# Nanobody variants against a Citrus S-protein homolog

Target, the S-protein homolog from Citrus: MLLLSLIISSMCMMSNAVRRRQVNITNKVGKNVLVRCRSKNDDLHEHLLRNDQTYSFSFKHNIFRTTLFFCRFTWDDKLHCFNIYDAHRDACTNCNWSFFTDGPCLAETPKNKTTCFIYH

Starting nanobody, numbered sequentially along the chain: QVQLQESGGGLVQAGGSLRLSCAASRSISSFDGINWYRQPPGMQRELVATIYKDGSIDYADSVKGRFTISRDRARNTVYLQMNSLKPEDTGVYYCNAAEIDISRRKVVFYWGQGTQVTVSS

Predicted starting complex, target first:
């Protein structure tokens, strides 16, 4: 059999085994928050999250590492924005975010590590 | 991998004193700041005291004059001396180390497991 068919089979198996990503977003603002996340090709629509409520979504990570999900978070009639998934920044396959008044925080490995950011 | 271990908590009468310790597995000089937080029962975690890399110190207004943060670089340990304790000082006290990355607009926090402080009236 040709080398090309071995390469295609290997790429197909690696693509299936490695590609799925999940993002979990927990509201820690202390108020109801409207969340809308979008990528280049997907609109996940608005979701109302009560405090401590989690919104989750999954996607297949593309081989060019270009996936970006941009979210807006609205409370008290103010807009707060953040790239909740950025394939160049993020290495997690199951990404656990909590968003606070001051910014979103990612739970890391090991469990005692947290990385916090500022809204855009 | 960074580990922080708190010790020195316990039960104490109002007006008493406790000294909390936070032992780090990495040089405490390598962090941009080391913090003590506390979580009172049923409440959010709140910042109590900070010692920065340069040795400057900040306190929450509620503990100024009663609590003292300090460090011992040789023992790789940060302390919180708590004097004139009140029942409202009751809570779980957490040690926390911070690394600031200004260029990426992020802060990395490493947390200890916490030590219980209970102040009885």

All structures and binding outcomes here are computed predictions, with no affinity measurements behind them.

## K106G

When K106G is introduced into the binder's CDR3, the predicted complex with the target is tighter. K106 rests against target T115 and F117, whereas glycine only grazes T115, C116 and F117. The gain appears at binder R104, which now lies against target R89, forms a salt bridge with E108 and hydrogen-bonds to T115. Removing the lysine probably gives the arginine the room or backbone freedom to settle there. This variant becomes the template, the design on which further replacements are made.

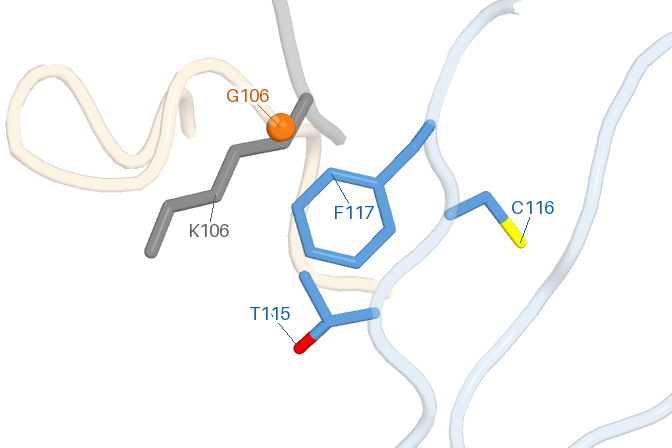
K106G beside target T115, C116 and F117, with the old side chain in gray, the new one in orange and target residues in blue. The close-ups each come from a single predicted structure, whose polar contacts are dashed; a bond that most other predictions lack is treated as absent in the text.

## G106R

Binding-wise, the G106R variant is predicted to be impaired. Arginine restores packing against target T115 and F117, but binder R104 loses its contact with R89, its salt bridge to E108 and its hydrogen bond to T115. A long, positive side chain at 106 seems to compete with R104 for this patch. The template keeps glycine.

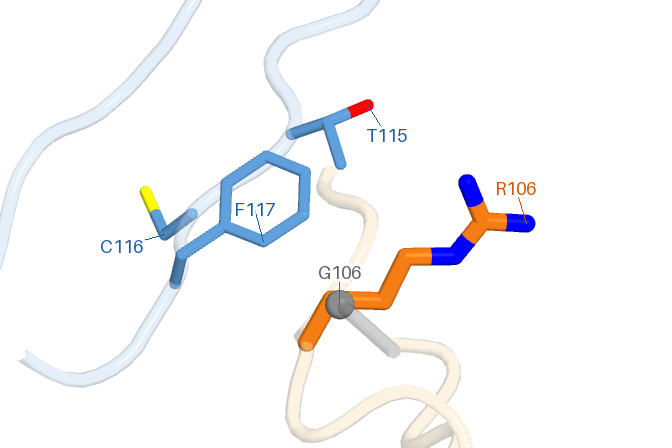
G106R with target T115, C116 and F117.

## Y110D

Y110D against the template: the predicted advantage goes to the template. In CDR3, Y110 lies against target K113, and aspartate trades that packing for a salt bridge. Binder W111 gains packing on target N112 and a hydrogen bond to T114, while V2 and W111 each lose a backbone hydrogen bond to N112. An exposed charge pair may be poor compensation for a ring covering the lysine's hydrocarbon stem. Y110 stays.

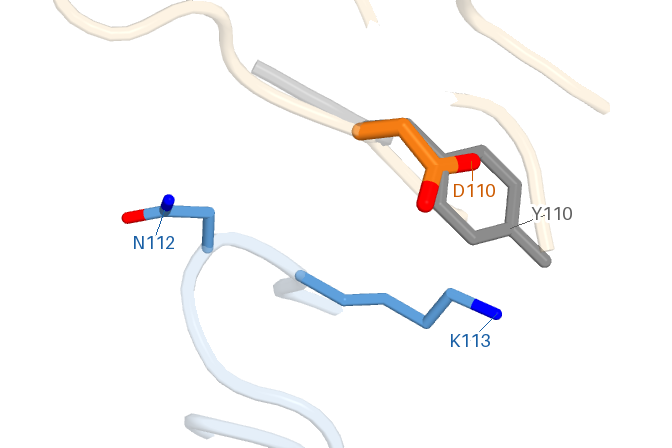
Y110D with target N112 and K113.

## Y110Q

The modelled interaction of the Y110Q variant loses strength against the template. Glutamine still touches target K113, and binder W111 adds a hydrogen bond to T114. With no contact evidently lost, the likely cost is in packing quality, since a flexible amide offers less flat surface than tyrosine. The replacement is dropped.

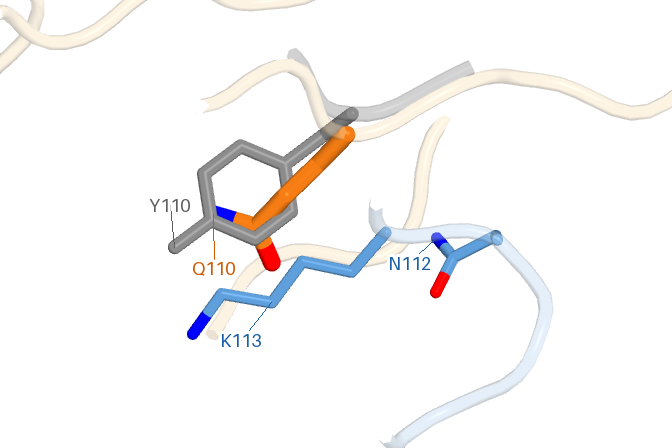
Y110Q with target N112 and K113.

## D58N

With D58N in the binder's CDR2, the complex is predicted to be tighter. Neither aspartate nor asparagine makes lasting contact with the target, so the contacts do not explain the gain. Removing a negative charge could act indirectly, through the nanobody's own conformation or electrostatics. The template now carries K106G+D58N.

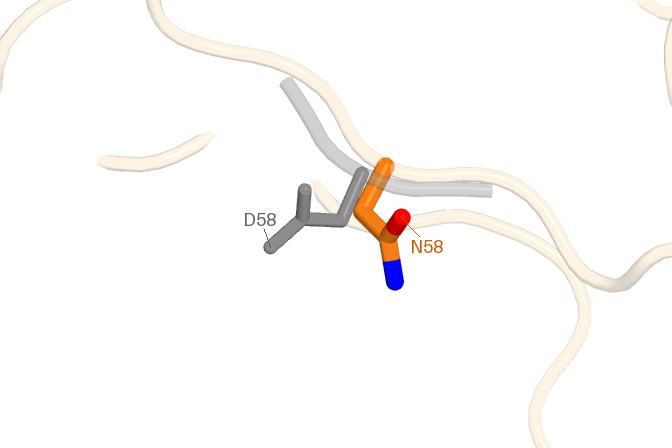
D58N, with no target residue near enough to be drawn.

## R105Y

Predicted binding is impaired in the R105Y variant. At this CDR3 position, arginine and tyrosine both merely brush target F117, and the new ring finds no real packing. The contacts leave the loss unexplained, although the loop may prefer a flexible, positive residue here. R105 is retained.

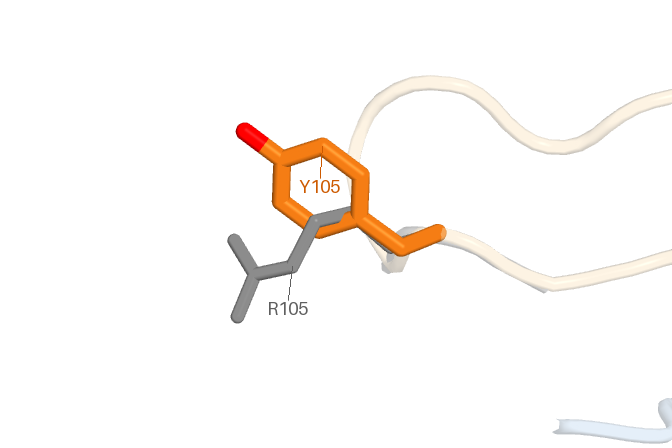
R105Y, with no target residue close enough to show.

## V108I

V108I against the template is a tie in predicted binding. In CDR3, valine and isoleucine both sit against target K113 and T115. Both are hydrophobic and β-branched, which suits an extended backbone, and the extra carbon apparently adds nothing useful. The template keeps valine.

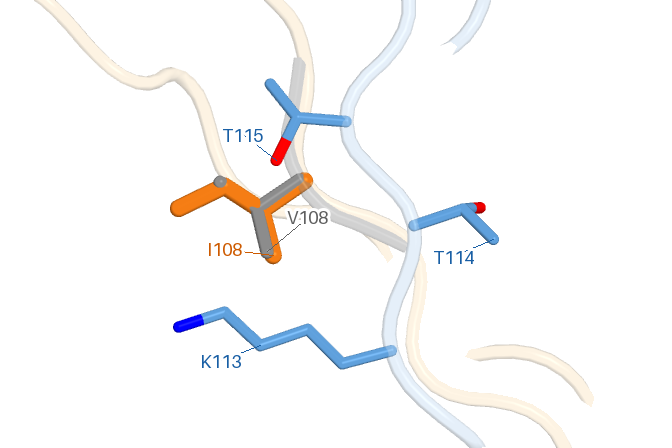
V108I with target K113, T114 and T115.

## F109H

The interaction made by the F109H variant is predicted to gain strength over the template. Like phenylalanine, histidine at this CDR3 position packs against target C116 and forms a backbone-to-backbone hydrogen bond with T114. A smaller, more polar ring may suit a partly exposed site, but the unchanged contacts do not establish a cause. The template becomes K106G+D58N+F109H.

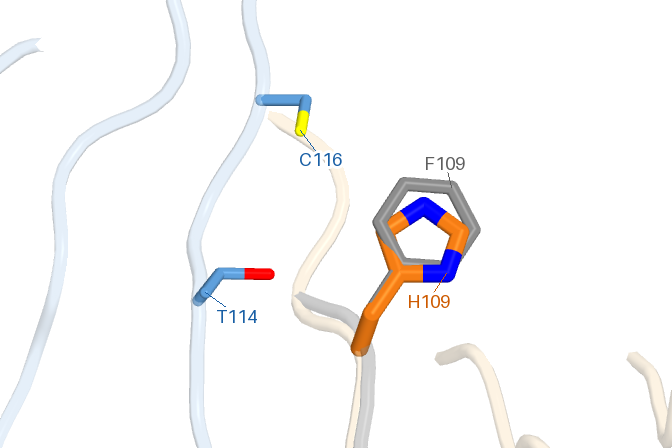
F109H with target T114 and C116.

## Y110L

Introducing Y110L gives a weaker predicted complex. Leucine maintains contact with target K113, so hydrophobic contact alone seems insufficient. Taken with aspartate and glutamine, this points to the aromatic ring, which can lie along the lysine and attract its charge. Y110 remains.

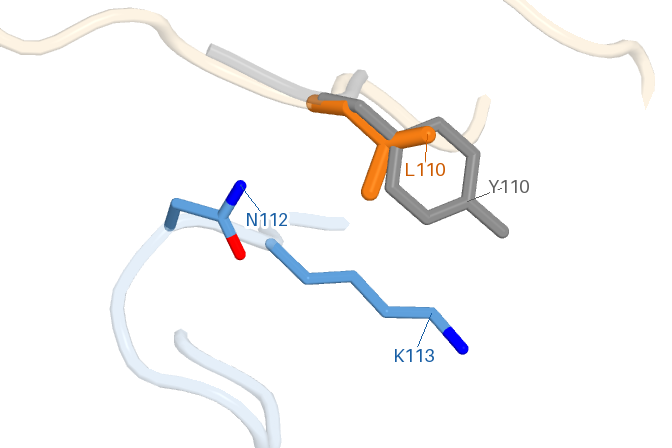
Y110L with target N112 and K113.

## R104Q

Binding of the R104Q variant is predicted to be severely impaired. Binder R104 lies against target R89, T115 and F117, with a salt bridge to E108 and a hydrogen bond to T115. Glutamine only skims R89 and F117. Being shorter and neutral, it presumably cannot span the patch or satisfy the glutamate as arginine does. The template is unchanged.

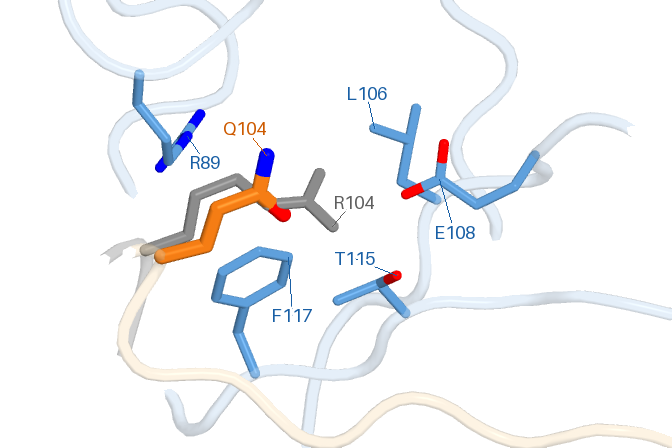
R104Q with target R89, L106, E108, T115 and F117.

## R104Y

R104Y against the template: the template has a large predicted advantage. Tyrosine holds no stable contact with the target, so the arginine's packing, salt bridge and hydrogen bond all disappear. Bulk and a flat ring apparently cannot substitute for a flexible chain with a positive tip. R104 stays.

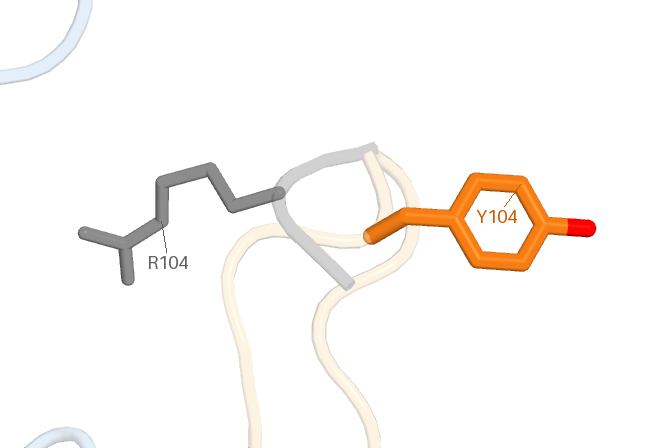
R104Y, with the old binder laid onto the new pose and no target residue close enough to be drawn.

## Y110F

The Y110F variant is expected to keep about the strength of the template. Phenylalanine rests on target K113 as tyrosine does. The hydroxyl therefore looks dispensable, while the losses with all the non-aromatic replacements suggest that the ring matters. With no clear gain, tyrosine is kept.

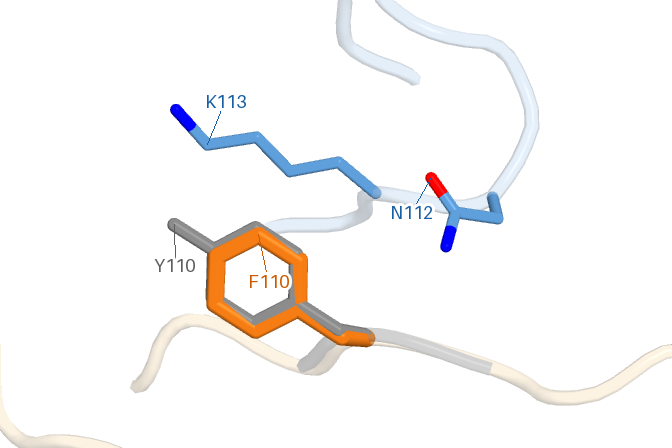
Y110F with target N112 and K113.

## R104E

When R104E is introduced, the predicted complex is far weaker. The variant cannot be placed on the target with confidence, so no contacts can be assigned to the glutamate. In the template's pose, it would bring a negative charge toward target E108, plausibly turning the arginine's attraction into repulsion. The replacement is not carried forward.

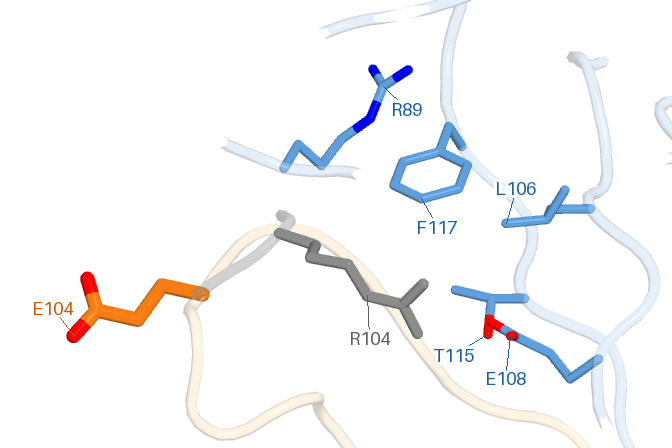
R104E laid onto the earlier design's pose, with target R89, L106, E108, T115 and F117.

## R105K

Binding-wise, the R105K variant is predicted to be essentially unchanged. Lysine, like arginine, makes only glancing contact with target F117. Its tolerance, set beside the loss with tyrosine, fits a preference for positive charge or flexibility without any specific pairing to the target. The template keeps R105.

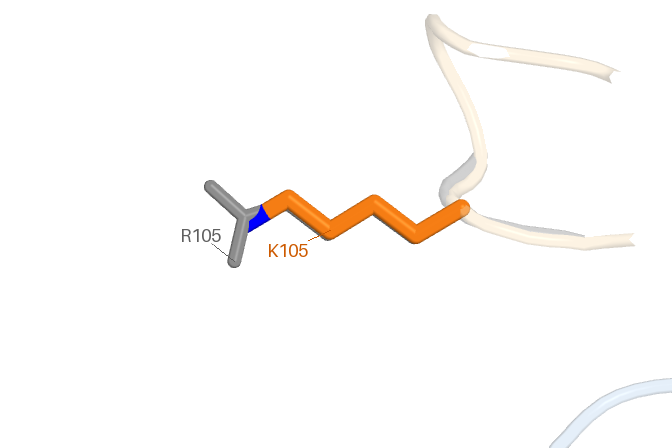
R105K, with no target residue near enough to show.

## G106R with N58 and H109

G106R against the current template: predicted binding favors the template by a wide margin. Arginine again settles on target T115 and F117, and binder R104 again loses its hold on R89, E108 and T115. The penalty is larger than before, although the same contact changes cannot say why. Better packing at one position can evidently cost a neighbor more valuable interactions. G106 stays.

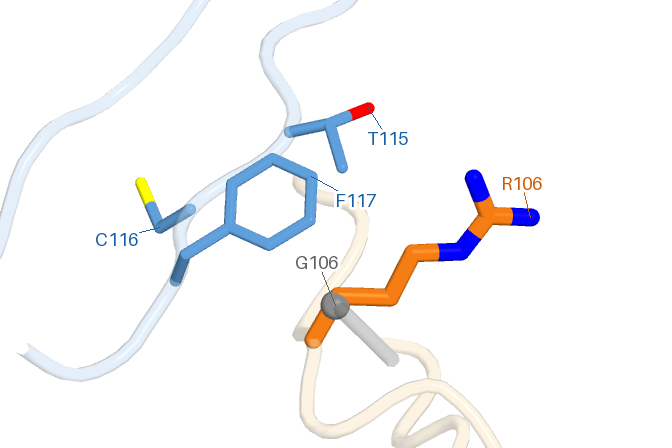
G106R in this template, with target T115, C116 and F117.

## V108I with H109

The modelled interaction of the V108I variant again roughly matches that of the template. Isoleucine meets target K113 and T115 just as valine does, so having histidine next door reveals no benefit from the larger side chain. V108 is retained.

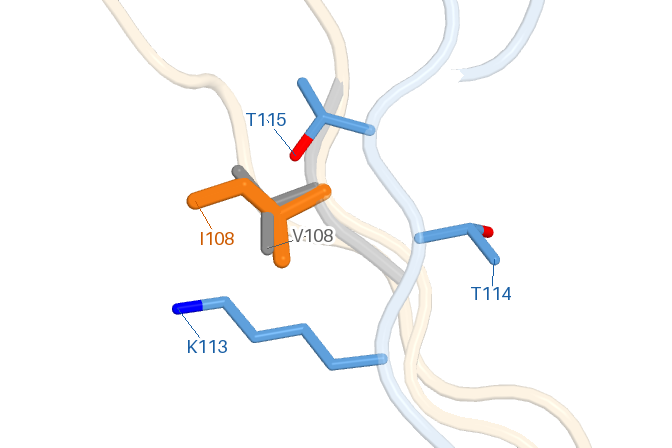
V108I in this template, with target K113, T114 and T115.

## The resulting design

The best design overall is K106G+D58N+F109H. It is predicted to bind far better than the starting nanobody, and its interface is modelled with confidence.

Final sequence: QVQLQESGGGLVQAGGSLRLSCAASRSISSFDGINWYRQPPGMQRELVATIYKDGSINYADSVKGRFTISRDRARNTVYLQMNSLKPEDTGVYYCNAAEIDISRRGVVHYWGQGTQVTVSS

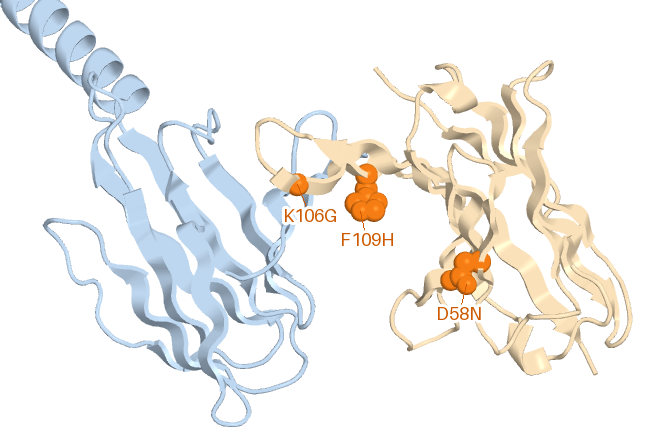
The whole final complex, with the target in pale blue, the binder in pale orange and side chains that differ from the start as orange spheres.

## What the target wants from a binder

The predictions favor an extended CDR3 running along the target strand from K113 to C116. Binder V107, H109 and W111 pair backbone to backbone with target C116, T114 and N112, respectively, and the framework residues V2 and W111 add further backbone hydrogen bonds to N112.

The most sensitive side chain tested is binder R104, which reaches target E108 while lying across R89, T115 and F117. The predictions favor keeping it together with glycine at binder 106. Glutamine, tyrosine and glutamate at 104 all carry large predicted penalties, and lysine or arginine at 106 appears to keep R104 from its site.

Elsewhere on the binder, position 110 favors tyrosine or phenylalanine against target K113, and aspartate, glutamine and leucine are best avoided there. Position 108 accepts valine or isoleucine, and 109 prefers histidine to phenylalanine. Arginine or lysine at 105 does better than tyrosine, and asparagine at 58 does better than aspartate, though direct contacts explain neither preference. Above all, the predictions favor preserving the strand pairing and R104's access to the target over adding contacts nearby.